# Editing a nanobody against a Maribacter algarum DUF1311 protein

The target is a DUF1311 domain-containing protein from Maribacter algarum.

Target sequence: MLLVTSIGYAQVDCTGLNEADCEDAKKHEKLLVEDRENDLKEIRKELTKRRSASTWSKINKCNVDAEKLLLQISRLVRGSDGWIDQVDKLYLRYSNCLRKAQPKTTVPGGADEGEKGTAF

Starting nanobody, numbered sequentially along the chain: QVQLVESGGGLVQAGGSLRLSCAASGFNVVYQYNHWYRQAPGKEREWVAAIAGANSRQHYADSVKGRFTISRDNAKNTVYLQMNSLKPEDTAVYYCNVREGPRYRDDERYWGQGTQVTVSA

Nothing here has been tested at the bench, so all structures and all effects on binding are computed predictions.

## 1. Candidate R57Y

The edit R57Y, in the nanobody's CDR2, is predicted to destabilize the complex. In the starting design, our template, Arg57 forms a salt bridge with the target's Asp39, lies against Asp35 and Asn38, and hydrogen bonds to the Asn38 backbone.

The tyrosine candidate cannot be placed reliably on the target, so its contacts are unknown. A neutral ring probably makes a poor substitute for a flexible, positive side chain among these aspartates. The template keeps Arg57.

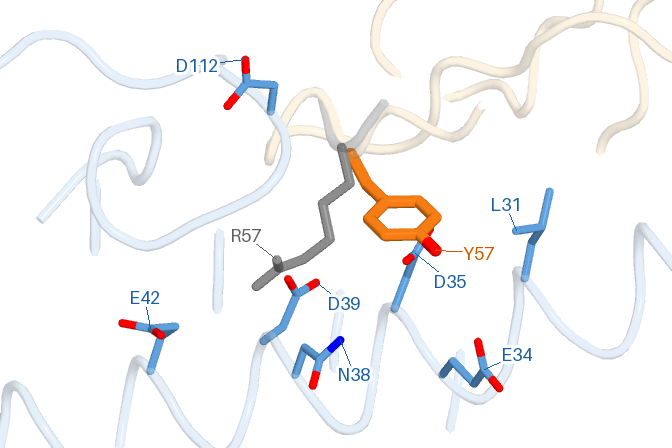
R57Y laid onto the earlier design's pose, with the old side chain in gray, the new one in orange, and target residues including Asp35, Asn38 and Asp39 in blue. Only one of the repeated predictions is pictured each time, with dashes for its possible hydrogen bonds; the description keeps to bonds found in a majority of the models.

## 2. Candidate Y33N

Predicted affinity falls with Y33N in CDR1. The template's Tyr33 rests against the target's His28, Leu31 and Leu32. It also hydrogen bonds to Asp35, Arg36 and the backbone of those leucines.

Asparagine can form hydrogen bonds too, but it is shorter and has no broad ring to cover a helix surface. That may be why no dependable binding arrangement emerges for this candidate. Tyr33 stays.

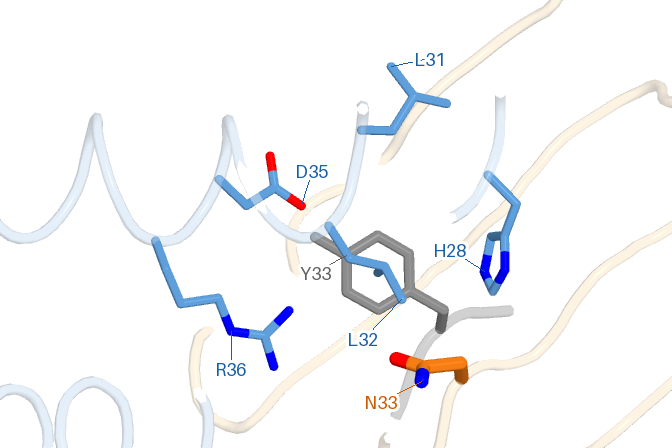
Y33N beside the target's His28, Leu31, Leu32, Asp35 and Arg36.

## 3. Candidate R103T

Making the edit R103T in CDR3 lowers predicted affinity. The nanobody's Arg103 forms salt bridges with the target's Glu29 and Asp81, touches Leu32, and hydrogen bonds to the backbone of Gly79.

Threonine has neither the charge nor the length to link these separate stretches of the target, which is a plausible reason for the loss. The candidate's position on the target is too uncertain to say more, and the template is unchanged.

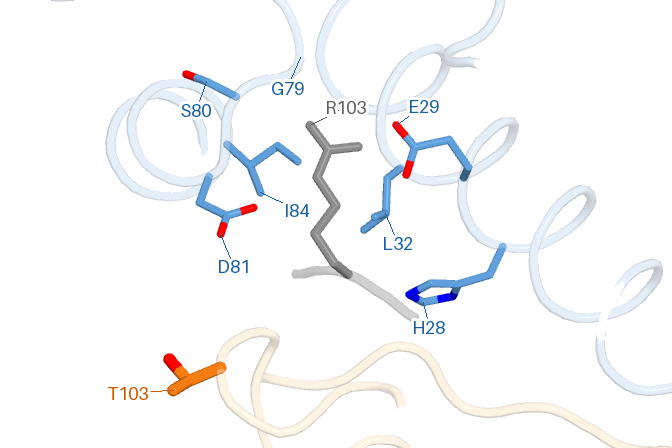
R103T laid onto the earlier design's pose, near the target's Glu29, Leu32, Gly79 and Asp81.

## 4. Candidate R99Y

The CDR3 edit R99Y is predicted to stabilize the complex. Arg99 leans on the target's His28 without making a salt bridge, and Tyr99 keeps the same partner. Nearby, the nanobody's Tyr104 now touches the target's Glu29 and gains a backbone hydrogen bond to it, while Ala54 in CDR2 loses contact with the target's Tyr91.

An aromatic ring may be a better neighbor for histidine, and it may help seat the rest of CDR3. This candidate becomes the template.

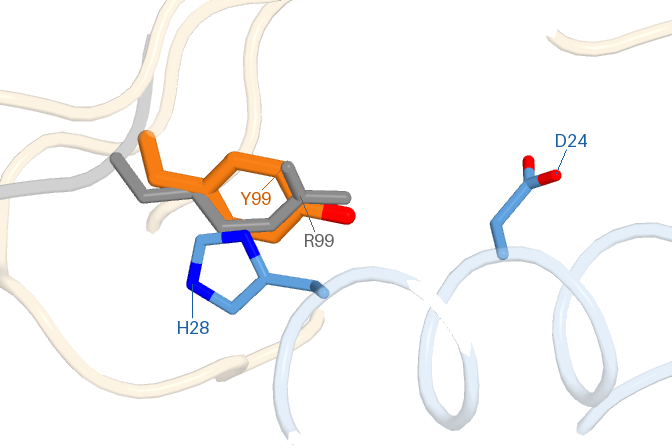
R99Y with the target's Asp24 and His28.

## 5. Candidate N55G

With N55G in CDR2, predicted affinity is essentially unchanged. Asn55 hydrogen bonds to the target's Asp39 and sits against Tyr91, whereas glycine, with no side chain, only grazes them.

Meanwhile, the nanobody's Ala54 regains the target's Tyr91, and its Tyr31 picks up contact with the target's Leu92. These gains may offset the loss, or the asparagine may contribute little to begin with. The template retains Asn55.

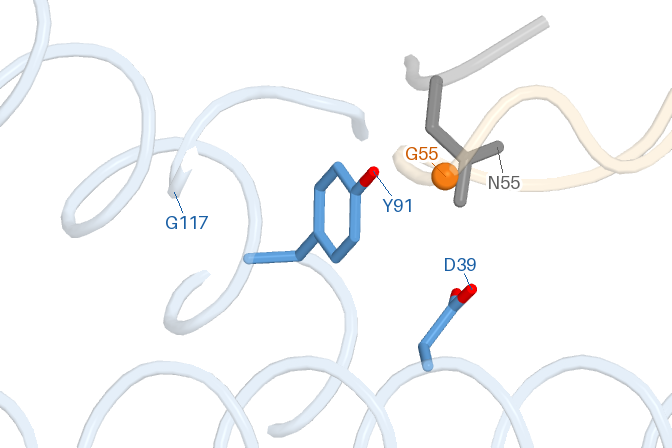
N55G near the target's Asp39, Tyr91 and Gly117.

## 6. Candidate P102V

Predicted affinity rises when CDR3 takes the edit P102V. Proline and valine each make a backbone hydrogen bond to the target's His28 here. The one change elsewhere is a loss, as the nanobody's Tyr33 gives up its hydrogen bond to the backbone of the target's Leu32.

The contacts therefore do not explain the gain. One possibility is that removing proline's ring frees the loop to settle while keeping a small hydrophobic side chain in place. Val102 joins Tyr99 in the template.

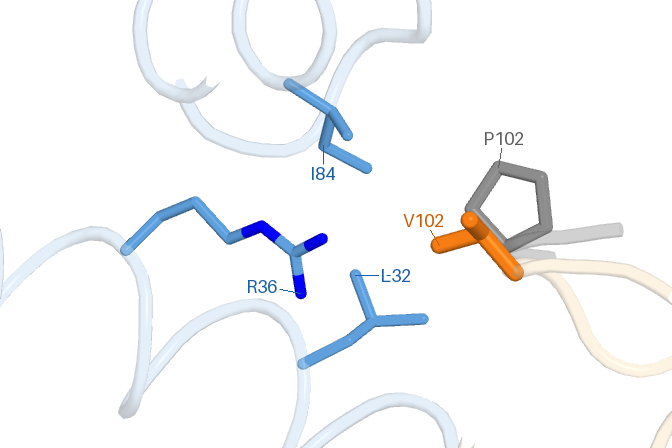
P102V with the target's Leu32, Arg36 and Ile84.

## 7. Candidate Y104S

Y104S, also in CDR3, is predicted to destabilize the complex severely. Tyr104 spreads across the target's Leu17, Ala25 and Glu29, with a backbone hydrogen bond to Glu29. Serine loses all of this and touches only His28.

Other nanobody residues lose contacts as well: Arg103 no longer rests on the target's Ile84, Arg109 no longer lies against Asp24, and Tyr33 drops its hydrogen bond to the Leu31 backbone. The large ring seems both to cover a partly hydrophobic patch and to brace its neighbors. Tyr104 remains.

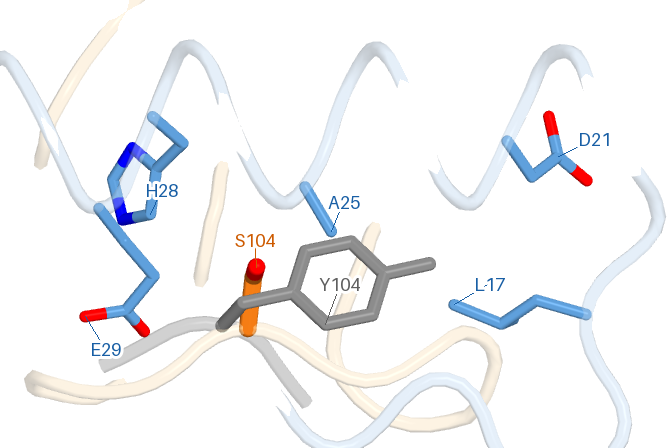
Y104S among the target's Leu17, Asp21, Ala25, His28 and Glu29.

## 8. Candidate R109V

Predicted affinity falls sharply with R109V, toward the end of CDR3. Arg109 forms salt bridges with the target's Asp21 and Asp24 and lies along Asp24. Valine, short and uncharged, makes no lasting contact with the target.

The nanobody's Asp106 also leaves the target's Leu17 and moves away from Asp21. Easing that clash of negative charges evidently does not make up for the losses, which suggests that Arg109 anchors this end of the loop. The template keeps it.

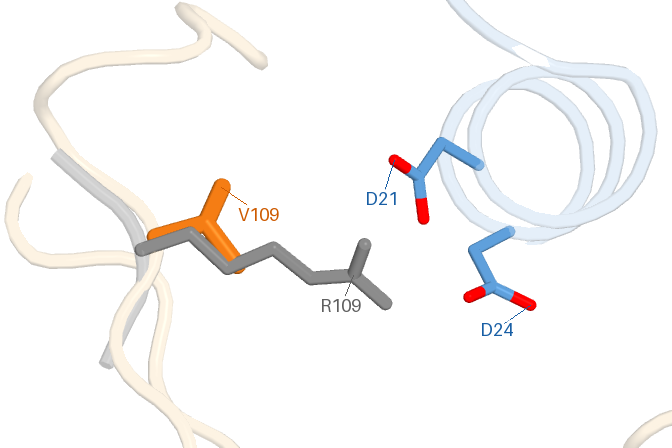
R109V opposite the target's Asp21 and Asp24.

## 9. Candidate Q58L

In CDR2, the edit Q58L is predicted to destabilize the complex. Gln58 touches Glu115 near the end of the target chain, and leucine makes no persistent contact in its place. The nanobody also loses the hydrogen bonds from its Tyr33 to the target's Leu31 backbone and from its framework Tyr37 to the target's Asp24.

The cost could come from the local change or from a small shift across the interface, and this candidate alone cannot separate the two. Gln58 stays.

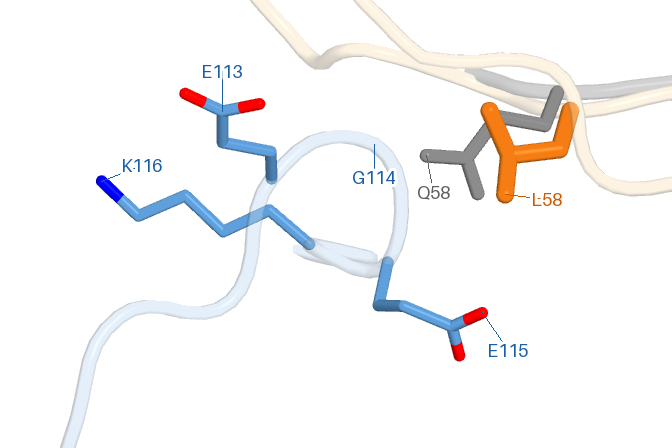
Q58L alongside target residues Glu113 to Lys116.

## 10. Candidate R57T

The edit R57T brings a fall in predicted affinity. Threonine still touches the target's Asp35, but it loses arginine's contact with Asn38 and the salt bridge with Asp39. The nanobody's Tyr33 also loses its hydrogen bonds to the target's Arg36 and Leu31 backbone.

A large neutral residue and a small one have now both fared worse than arginine at this CDR2 position. The likely common cause is the missing positive charge near Asp39. Arg57 is retained.

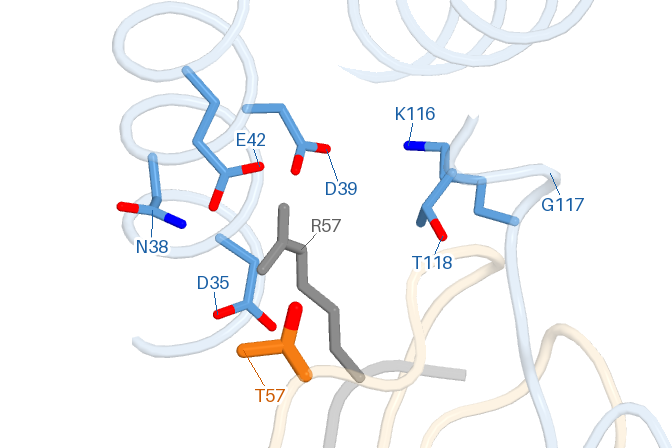
R57T with nearby target residues, including Asp35, Asn38, Asp39 and Glu42.

## 11. Candidate Q58T

Q58T leaves predicted affinity about where it was. Like leucine, threonine gives up the nanobody's contact with the target's Glu115, but this time the rest of the interface holds.

The Glu115 contact thus looks dispensable, and its loss alone is unlikely to explain the leucine result. The hydrogen bonds lost elsewhere in that candidate are a more plausible cause. The template does not change.

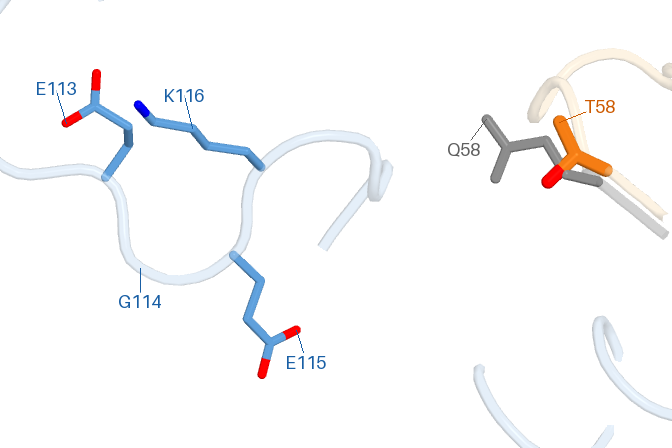
Q58T next to the target's Glu113, Gly114, Glu115 and Lys116.

## 12. Candidate A50V

At the start of CDR2, A50V is predicted to destabilize the complex. Alanine only brushes the target's Leu31, and the larger valine does no more. In CDR3, Val102 gains contact with the target's Leu32 while Arg103 loses contact with Ile84.

This exchange does not clearly account for the result. Valine's branched side chain may crowd its neighbors within the nanobody without adding useful hydrophobic contact. Ala50 is kept.

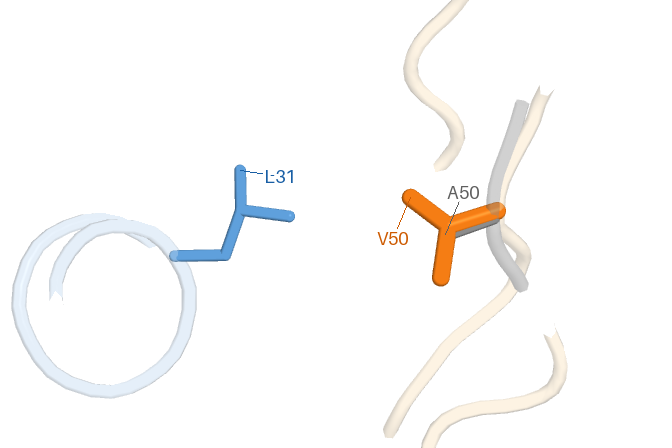
A50V facing the target's Leu31.

## 13. Candidate A52R

Predicted affinity rises with A52R in CDR2. Alanine hardly reaches the target's Asp35, whereas arginine lies against it and forms salt bridges with Asp39 and Asp88. It also comes close to the target's positively charged Arg36, but the surrounding acids appear to outweigh that repulsion.

The nanobody's Arg57 trades its packing against Asp35 for a salt bridge and a hydrogen bond to that residue's backbone, and Tyr33 now touches Asp35 too. Farther away, Tyr37 loses its hydrogen bond to the target's Asp24, and Asp106 leaves Leu17. The gain most likely comes from bringing another positive charge into the acidic patch. Arg52 enters the template alongside Tyr99 and Val102.

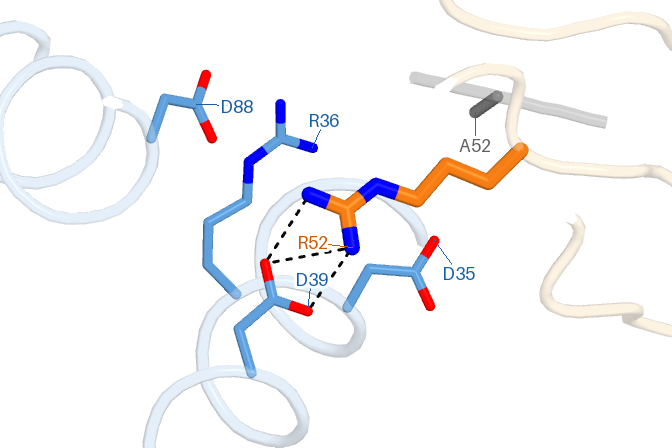
A52R amid the target's Asp35, Arg36, Asp39 and Asp88.

## 14. Candidate Q58Y

The edit Q58Y makes no appreciable difference to predicted affinity. In the current template, Gln58 has no stable contact with the target, and tyrosine finds none either.

Other contacts reshuffle. The nanobody's His35 gains contact with the target's His28, while Tyr33 loses its packing against Leu31 and Asp35. Arg57 returns to lying against Asp35 and drops its hydrogen bond to that backbone. These shifts seem to cancel out, and Gln58 stays.

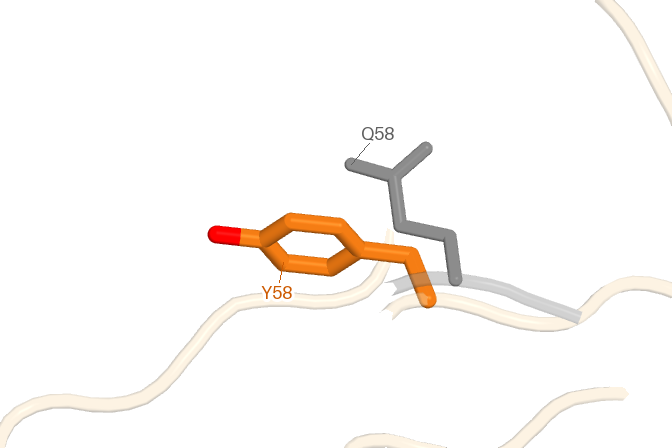
Q58Y, with no target residue close enough to be drawn.

## 15. Candidate G53N

Predicted affinity holds roughly steady with G53N in CDR2. Neither glycine nor asparagine engages the target consistently. The nanobody's Gln32 gains a hydrogen bond to the target's Arg36, while Arg57 loses its bond to the Asp35 backbone.

The loop appears to tolerate a side chain here without benefiting from it, and the template keeps Gly53.

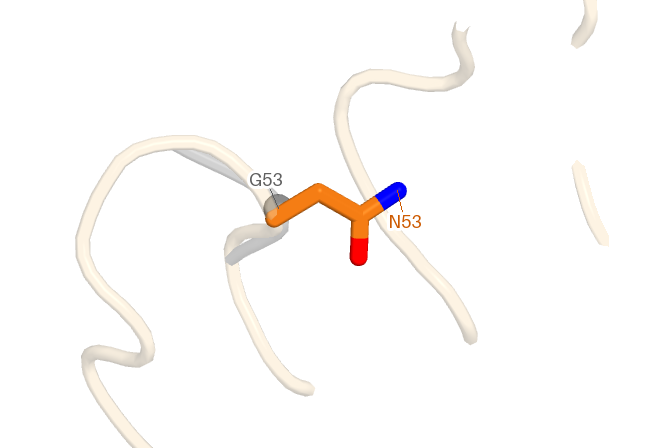
G53N, shown without target residues because none lies near enough.

## The final design and what the target favors

The best design carries R99Y, P102V and A52R. Its predicted affinity is far higher than that of the starting nanobody, although the modelled interface is only moderately certain.

Final sequence: QVQLVESGGGLVQAGGSLRLSCAASGFNVVYQYNHWYRQAPGKEREWVAAIRGANSRQHYADSVKGRFTISRDNAKNTVYLQMNSLKPEDTAVYYCNVYEGVRYRDDERYWGQGTQVTVSA

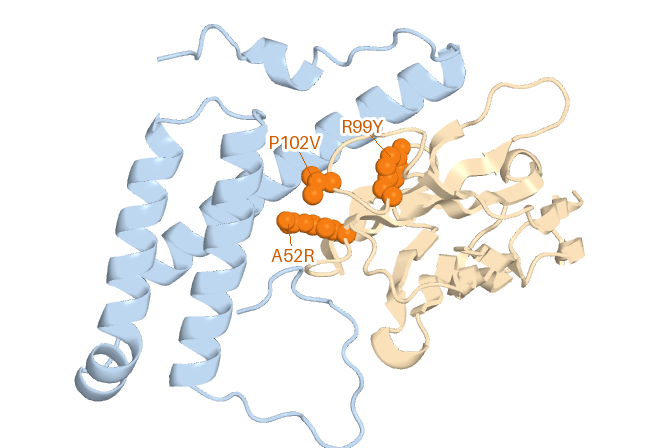
The whole final complex, with the target in pale blue, the nanobody in pale orange, and the side chains that differ from the start as orange spheres.

The predictions favor long, positive side chains facing the target's acidic patches. The nanobody's Arg52 reaches the target's Asp39 and Asp88, Arg57 meets Asp35 and Asp39, Arg103 links Glu29 with Asp81, and Arg109 pairs with Asp21 and Asp24. Framework Arg45 shares that last patch, though no candidate tests it.

Between these patches, the predictions favor aromatic rings. The nanobody's Tyr33 covers the target's His28, Leu31 and Leu32, and Tyr104 covers Leu17 and Ala25. At position 99, where arginine makes no salt bridge, tyrosine is the preferred partner for the target's His28. Valine is favored over proline at position 102, for reasons the contacts leave open.

The edits to avoid, by these predictions, are those that remove the charge at nanobody positions 57, 103 or 109, or shrink the tyrosines at 33 or 104, with the steepest losses at 104 and 109. Valine at 50 and leucine at 58 are also disfavored. Asparagine at 53, glycine at 55, and threonine or tyrosine at 58 are tolerated but bring no clear predicted gain.